# Fitting a nanobody to a UPF0102 protein

How does a binder grip a surface where oily and polar side chains lie next to each other? Covering the oily ones releases water to good effect, but a polar group buried along with them needs a new hydrogen-bond partner. This is the problem posed by UPF0102 protein C8D92_10115, from Gammaproteobacteria, at a site made of a helix, a short stretch of strand and neighboring loops.

The target sequence is: MTQQPREGRRQTGQAAEEAAERYLRRRGLRIVSRNFHCRGGEVDIIGYDEKQLVFVEVRYRGQGSLEGALESVTVRKQQRLIRAASWFLQRHRLWDTPCRFDVLAMTPGRIRRYRAQWIQNAFQVTD

The starting nanobody (VHH) is: QVQLQESGGGLVQAGGSLRLSCAASERLSSIFAMGWFRQGPGKEREFAAAIILRVDFTYYADSVKGRFTISRDNDKNTVYLQMNSLKPDDTAVYYCAASKKFIIAGVPRESNYKYWGQGTQVTVSS

Predicted complex (target, then binder):
Amino acid sequence: MTQQPREGRRQTGQAAEEAAERYLRRRGLRIVSRNFHCRGGEVDIIGYDEKQLVFVEVRYRGQGSLEGALESVTVRKQQRLIRAASWFLQRHRLWDTPCRFDVLAMTPGRIRRYRAQWIQNAFQVTD
Amino acid sequence: QVQLQESGGGLVQAGGSLRLSCAASERLSSIFAMGWFRQGPGKEREFAAAIILRVDFTYYADSVKGRFTISRDNDKNTVYLQMNSLKPDDTAVYYCAASKKFIIAGVPRESNYKYWGQGTQVTVSS
């Protein structure tokens, strides 16, 4: 559990967000939106992987919590992601664009770096 | 194998209202999206309205936005299409469709829906 002064938390959050964006960009994601909010929904990063629109939930955990970050995408969080994606697609008239939901798990690494794991298609319902 | 049964079609004067029902053979919680498509005389089938059941997010074709409302009743495994301010151009066979597939981006695309009802005729007279 983190104990943070207001300043420390804000600084850590910015660095973590920047690290998440760099990681995804280096792996080919063309980021088009950050911190998208709508009523009842939010998405941390939105971008294109080639022609596929990707909605990324970034999870930040303390050391040694990568597996916890993967398991912590709750039903409520999934619903918020679905709402935000639906709103984004409708607002931009992208309803013919293939899309998916990913999770990017970020944990502190050594030497002021983050260890990242990009889980593509982190949740879906199939026929 | 989702089976869908439409009802509520009929003849109505322009300006009037109708409510279509689509009963599913499964609980709505096992279905990702349900929607309504329509085919008017001499026209191709087109998207009218849909709902992502998991989050109650609704989509409407521009031609029906503001006049049609899609809703659901989980206890009856039924989705409704309330059609107000009907116009002769709304005359069509209305089909209920369902997908268990995660299709957020393709909700208005009929090829993403595996399960279809038989259709119900709506006729709007002048």

All structures here, and the direction of every change in binding, are computed predictions that no measurement has confirmed. Residues are numbered sequentially along each chain, not by an antibody scheme. Each variant is built on and compared with the baseline, the best design so far, and substitutions are always in the binder.

At the outset, the binder's CDR2 loop lays Val55 and Phe57 along the target helix, while its CDR3 loop reaches the helix, strand and loops.

## The helix edge and the acidic loop

What does p.Arg54Phe do in CDR2, where the arginine only grazes target Gln79, Ile82 and Val125? The variant is predicted to bind worse, and the starting design remains the baseline. No reliable bound arrangement emerges, so contacts cannot explain the loss, but an aromatic ring alone appears insufficient here.

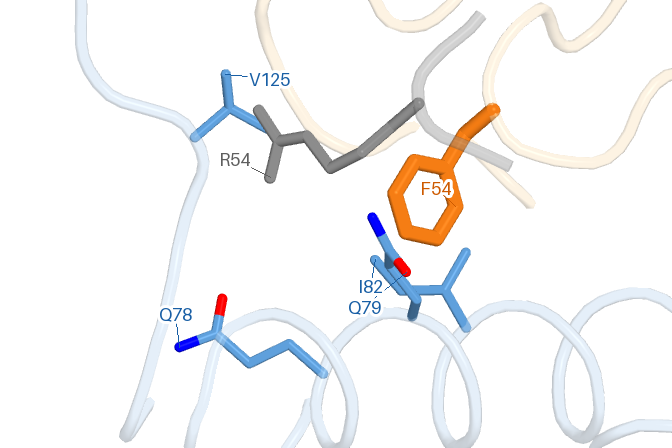
The p.Arg54Phe substitution near target Gln78, Gln79, Ile82 and Val125, with the old side chain gray, the new one orange and target residues blue. Dashes in these pictures mark polar contacts in a single prediction; the discussion ignores those that don't recur across predictions.

Binder Arg109, in CDR3, rests against target Asp96 and forms a salt bridge with it. What follows from p.Arg109Glu? Predicted affinity decreases, and arginine stays. The glutamate cannot be placed with confidence, but reversing the charge probably turns an attraction into a repulsion between carboxylates.

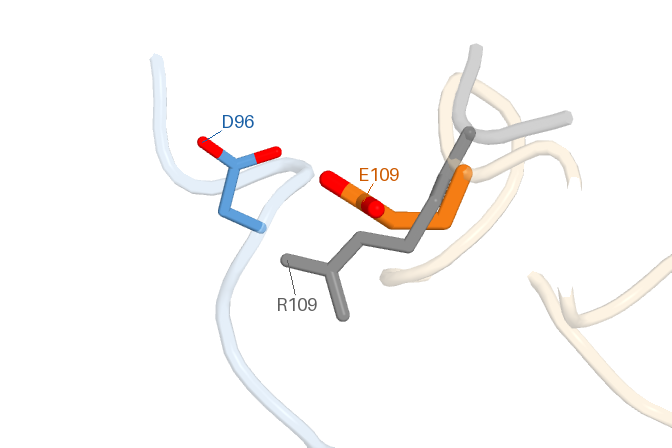
The p.Arg109Glu substitution beside target Asp96.

## Between helix and strand

Binder Ile104 lies against target Ile82, Ser86, Leu89 and Phe101, while binder Arg54 still has only glancing contacts. How do p.Arg54Tyr and p.Ile104Leu fare together? The pair is computed to be favorable and becomes the baseline.

Tyr54 hydrogen-bonds to target Gln78, leans on Gln79 and Ile82, and bonds to Gln79 through its own backbone. Leu104 keeps target Ser86, Leu89 and Phe101, but trades Ile82 for Ala85 and Cys99. Tyrosine plausibly suits the partly polar helix, and leucine, which branches farther from the backbone, may fit its hollow better. This variant cannot divide the credit between them.

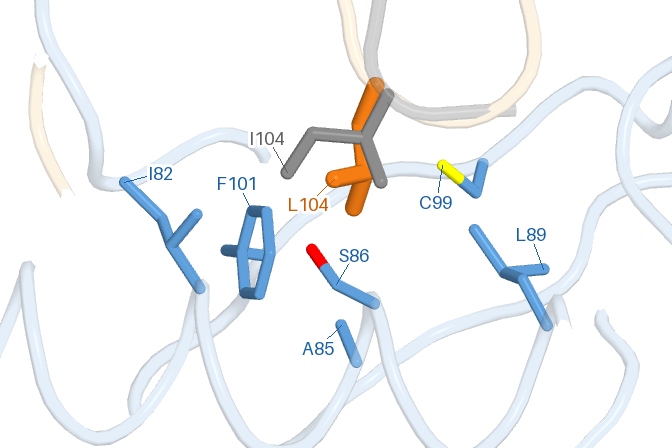
The p.Ile104Leu substitution among target Ile82, Ala85, Ser86, Leu89, Cys99 and Phe101.

Binder Gly106 now just brushes target Trp95. What comes of giving it a side chain through p.Gly106Gln? Predicted affinity is essentially unchanged, so the baseline keeps glycine. The glutamine skims target Trp95 and Pro98, and binder Ala105 loses its contact with target Thr97. There seems to be room here, but little for the amide to hold.

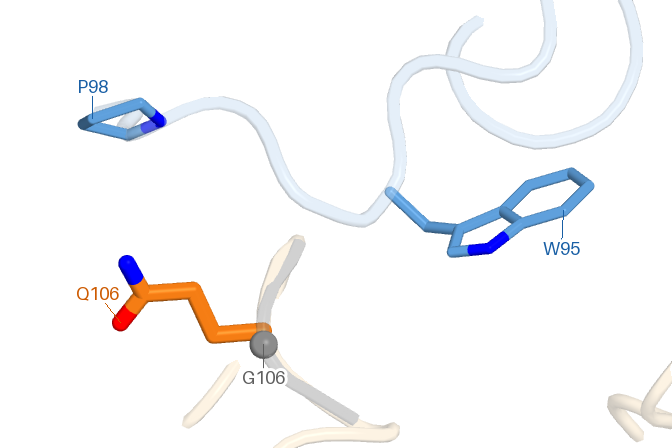
The p.Gly106Gln substitution near target Trp95 and Pro98.

Binder Leu104 sits among target Ala85, Ser86, Leu89, Cys99 and Phe101. Its neighbor Ala105 touches target Leu89, Thr97 and Cys99 and shares a backbone hydrogen bond with Asp96. What happens with p.Leu104Met and p.Ala105His? The variant is predicted to bind far worse and is set aside, with no dependable model of the complex. Histidine may be too bulky for the alanine's space, though the flexible methionine could also be responsible.

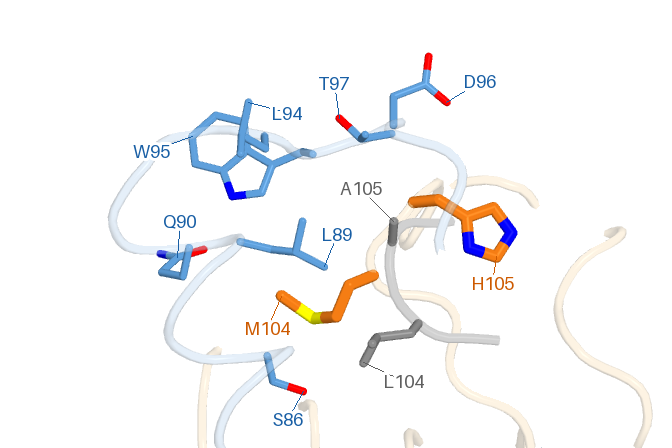
The p.Ala105His and p.Leu104Met substitutions with target Ser86, Leu89, Gln90, Trp95, Asp96 and Thr97.

## CDR2 along the helix

Binder Ile52 makes faint contact with target Ser86, and binder Tyr54 engages target Gln78, Gln79 and Ile82. Where do p.Ile52Leu and p.Tyr54Phe lead? Predicted affinity decreases sharply, and neither is kept. The binding geometry is unresolved. Phenylalanine cannot make the side-chain hydrogen bond to Gln78, which is a plausible cause, but the effect of Leu52 is not separated out.

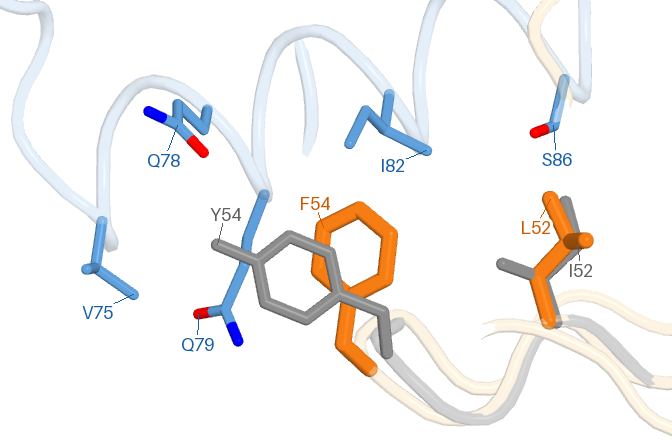
The p.Tyr54Phe and p.Ile52Leu substitutions, overlaid on the baseline pose, with target Val75, Gln78, Gln79, Ile82 and Ser86.

What about p.Val55Gln, at a valine that nestles against target Gln79 and Ile82? It is computed to be strongly unfavorable, so valine stays. There are no trustworthy new contacts to inspect, but a long polar side chain may cover Ile82 less well than a compact hydrophobic one.

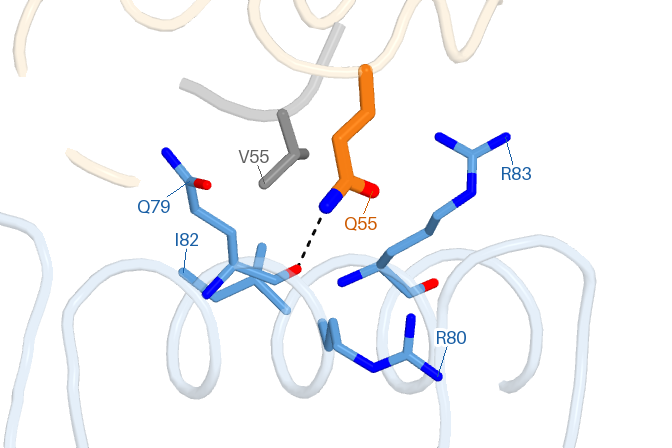
The p.Val55Gln substitution near target Gln79, Arg80, Ile82 and Arg83.

Farther along, binder Phe57 lies across target Ser86, Trp87 and Gln90. How does that patch respond to p.Phe57Arg? Binding is predicted to be far worse, and the baseline stands. Arginine can stack on tryptophan, but no convincing complex is obtained. Partly burying a charge may cost more than such stacking could repay.

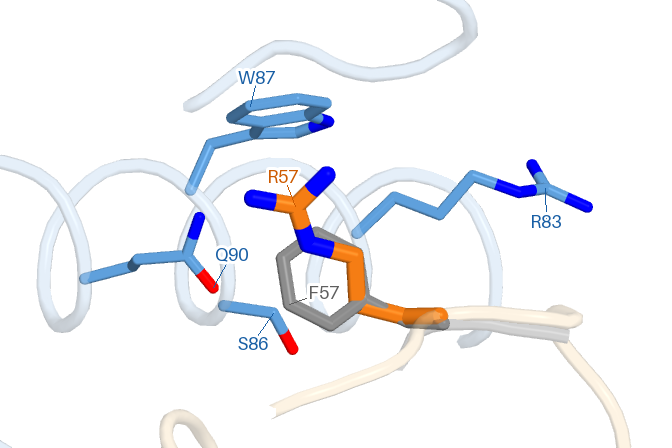
The p.Phe57Arg substitution, overlaid on the baseline pose, with target Arg83, Ser86, Trp87 and Gln90.

Binder Tyr54 offers its hydroxyl to target Gln78 while resting on Gln79 and Ile82. What does p.Tyr54Phe do by itself? Predicted affinity decreases steeply, and tyrosine is retained. The variant cannot be positioned reliably, yet the comparison is clean because only the hydroxyl is removed. Its hydrogen bond is probably important, which would also explain why phenylalanine brings no predicted gain in the starting design.

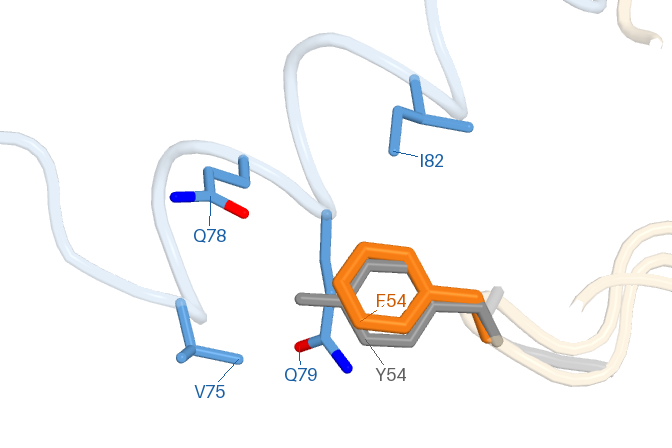
The p.Tyr54Phe substitution with target Val75, Gln78, Gln79 and Ile82.

## The helix face and the adjoining loop

Binder Val55 meets target Gln79 and Ile82, while binder Ala105 meets target Leu89, Thr97, Cys99 and the Asp96 backbone. What results from p.Val55Thr with p.Ala105Glu? The combination is computed to be highly unfavorable and is dropped. Its contacts are too uncertain to read. Threonine adds polarity beside Ile82, and glutamate brings bulk and negative charge near Asp96, so either could contribute.

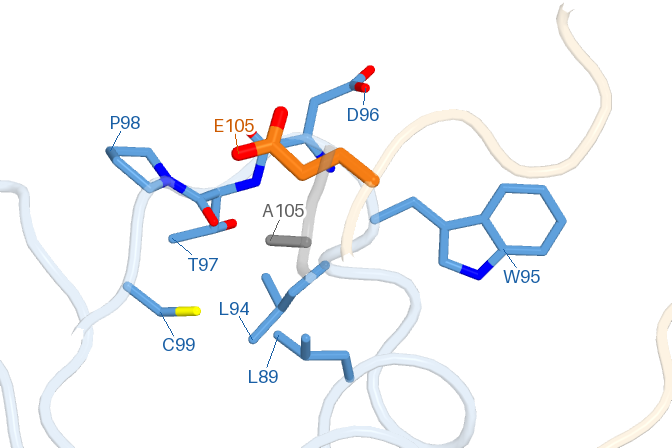
The p.Ala105Glu substitution with target Leu89, Trp95, Asp96, Thr97 and Cys99.

How does p.Phe57Trp, which enlarges the ring lying on target Ser86, Trp87 and Gln90, affect the design? It is predicted to bind much worse, and phenylalanine stays. With no credible pose, a poor steric fit is only a guess. Taken with the arginine result, this suggests that phenylalanine's size and shape matter, beyond its being aromatic.

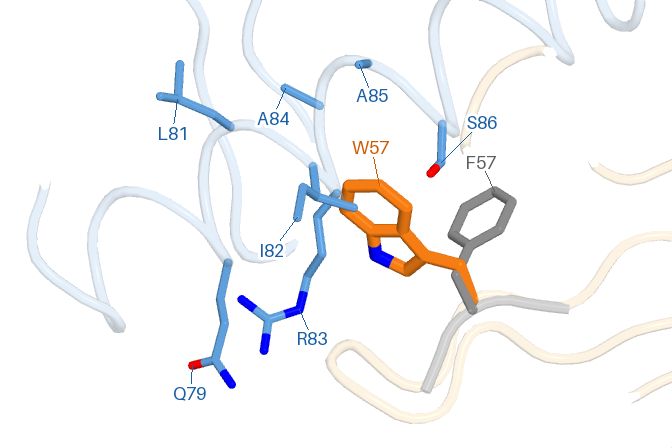
The p.Phe57Trp substitution, overlaid on the baseline pose, with target Gln79, Ile82, Arg83, Ala85 and Ser86.

Binder Ala105 is flanked by target Leu89, Thr97 and Cys99, with its backbone bonded to that of Asp96. What does adding a hydroxyl through p.Ala105Ser do? Predicted affinity increases, and serine joins the baseline. In place of the alanine's contacts, Ser105 hydrogen-bonds to the backbone of target Thr97. It is probably small enough to satisfy a polar group where histidine or glutamate might crowd the loop.

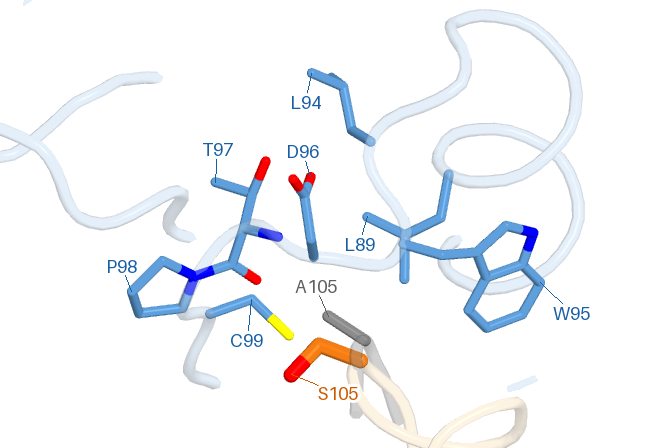
The p.Ala105Ser substitution with target Leu89, Trp95, Asp96, Thr97 and Cys99.

## CDR3 and the target's tail

Binder Asn112 has no lasting contact with the target. What should we expect from p.Asn112Gly? The variant is predicted to bind better and becomes the baseline.

Gly112 has no steady target contact either, but the interface shifts elsewhere. Binder Phe32, in CDR1, now meets target Ile82. Near the end of the target chain, Thr126 pairs backbone to backbone with binder Phe102 and touches binder Ile103. Meanwhile, binder Lys101 leaves target Asp127, and binder Phe102 leaves target Phe101. Glycine's backbone freedom may let CDR3 settle differently, an indirect effect that the contacts cannot prove.

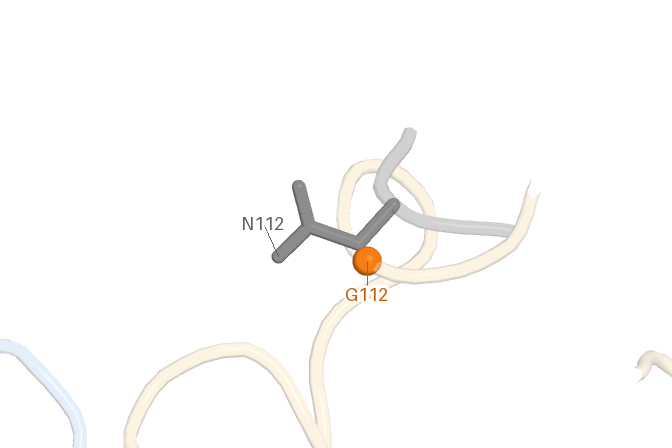
The p.Asn112Gly substitution, with no target residue close enough to be drawn.

Binder Val107 also lacks a steady partner on the target. How does p.Val107Thr fare? It is computed to be about neutral, and valine is kept. The threonine lightly touches target Trp95, while binder Tyr59 loses contact with target Gln90 and binder Ile103 with target Thr126. A similarly shaped side chain is probably tolerated because this position is peripheral.

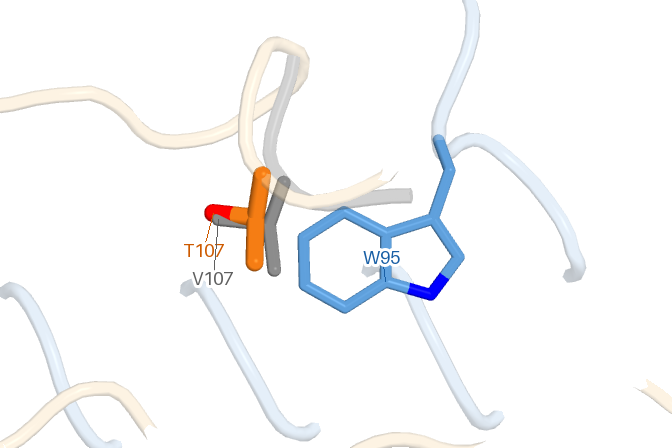
The p.Val107Thr substitution near target Trp95.

In this baseline, binder Leu104 presses against target Leu89 and Phe101, and its backbone hydrogen-bonds to Asp127. What does p.Leu104Phe bring? Predicted affinity decreases, so leucine remains.

The ring reaches target Ile82, Ala85, Ser86, Leu89, Trp95, Cys99 and Phe101. Binder Phe32 moves from target Ile82 to Val125, and binder Phe102 regains target Phe101, but both Phe102 and Ile103 let go of target Thr126. The larger ring seems to win its wider contact at the expense of CDR3's hold on the tail.

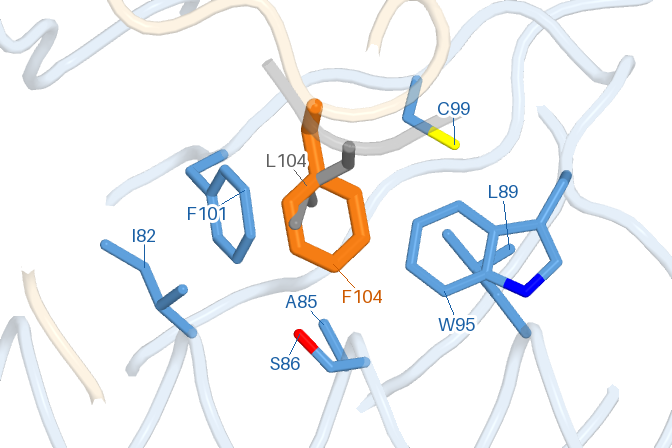
The p.Leu104Phe substitution among target Ile82, Ala85, Ser86, Leu89, Trp95, Cys99 and Phe101.

## The glutamines of the helix

Binder Tyr54 still bonds to target Gln78 and Gln79 and covers Ile82. What happens when p.Tyr54Gln puts an amide there? The variant is predicted to bind far worse and is not kept. Gln54 merely grazes target Gln79. Binder Phe102 picks up target Phe101, while the backbones of binder Leu104 and Ser105 lose their bonds to target Asp127. Hydrogen-bonding ability alone seems inadequate without a rigid ring to position the polar group and cover the helix.

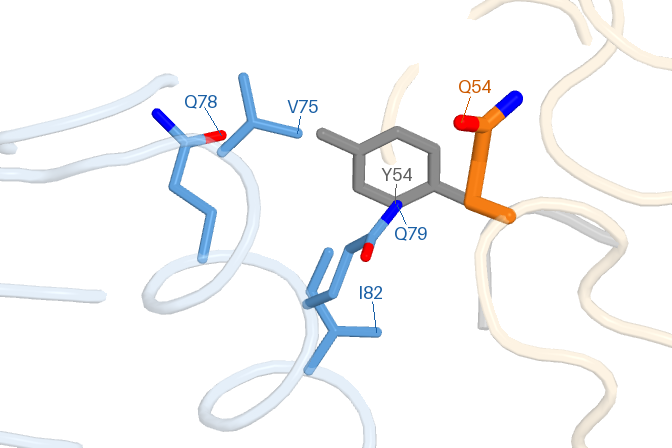
The p.Tyr54Gln substitution with target Val75, Gln78, Gln79 and Ile82.

And if p.Tyr54Lys puts a long cationic side chain where tyrosine engages target Gln78, Gln79 and Ile82? This is computed to be unfavorable, and the baseline holds. Lys54 only skims target Gln79 and Val125. Binder Phe102 gains target Phe101 and Gln124, and binder Leu104 gains target Ala85, but Phe102 and Ile103 lose target Thr126. The flexible lysine apparently replaces neither ring nor hydroxyl, though the contacts do not clearly explain why it costs less than glutamine.

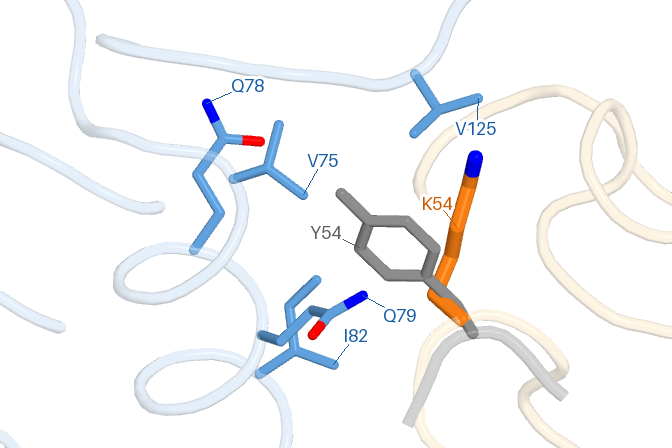
The p.Tyr54Lys substitution with target Val75, Gln78, Gln79, Ile82 and Val125.

What of p.Tyr54Lys together with p.Ile103Gly, changing both the tyrosine on the target's glutamines and the isoleucine against target Thr126? Predicted affinity decreases greatly, and neither is adopted. Lys54 only brushes target Gln79, and Gly103 has no stable target contact. Binder Leu104 gains target Ala85, but the backbone bonds from binder Phe102, Leu104 and Ser105 to the target's tail disappear. Since lysine alone costs less, Ile103 probably helps in this setting, by direct contact or by stiffening the loop.

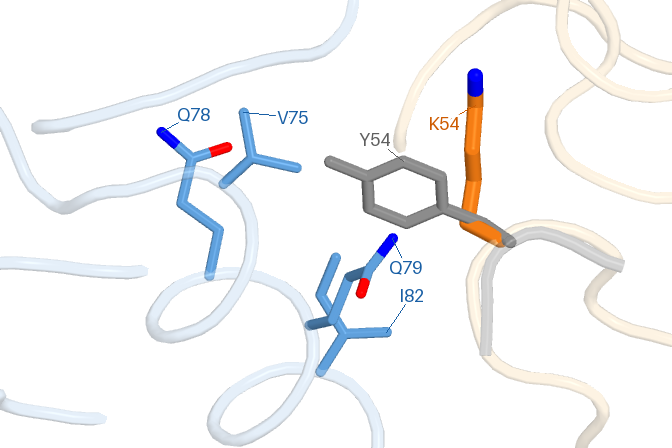
The p.Tyr54Lys substitution of the paired variant, with target Val75, Gln78, Gln79 and Ile82.

## The whole interface

The best design carries p.Arg54Tyr, p.Ile104Leu, p.Ala105Ser and p.Asn112Gly. It is predicted to bind far better than the start, with moderate confidence in the modelled interface.

Its sequence is: QVQLQESGGGLVQAGGSLRLSCAASERLSSIFAMGWFRQGPGKEREFAAAIILYVDFTYYADSVKGRFTISRDNDKNTVYLQMNSLKPDDTAVYYCAASKKFILSGVPRESGYKYWGQGTQVTVSS

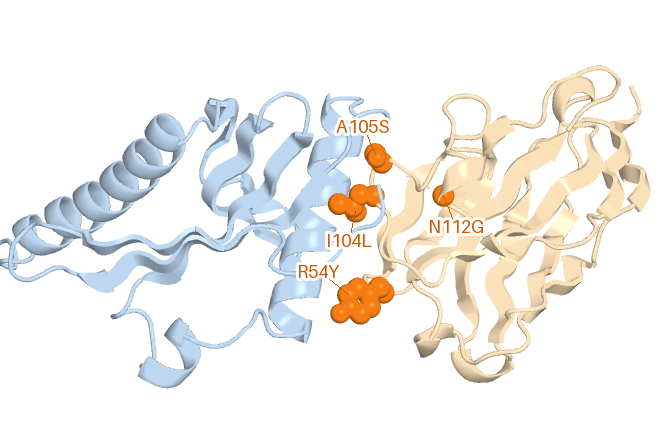
The final complex, with the target pale blue, the binder pale orange and side chains that differ from the start as orange spheres.

Along the target helix, the predictions favor tyrosine at binder position 54, with a ring for target Gln79 and Ile82 and a hydroxyl for Gln78. Phenylalanine, glutamine and lysine all fall short of it. They also favor compact, hydrophobic Val55 over glutamine, and Phe57 over arginine or tryptophan.

In CDR3, they favor a medium aliphatic side chain at 104 against target Leu89 and Phe101, although leucine's advantage over isoleucine is never isolated. They prefer a small hydroxyl-bearing residue at 105 for the target's Thr97 backbone, and a positive charge at 109 for target Asp96. Binder Phe102 and Ile103 hold the target's tail, apparently helped by glycine at 112, while the substitutions tried at 106 and 107 make little difference.

The predictions argue against extra bulk at positions that already fit, negative charge facing target Asp96, and wider hydrophobic contact gained at the cost of backbone hydrogen bonds to the tail.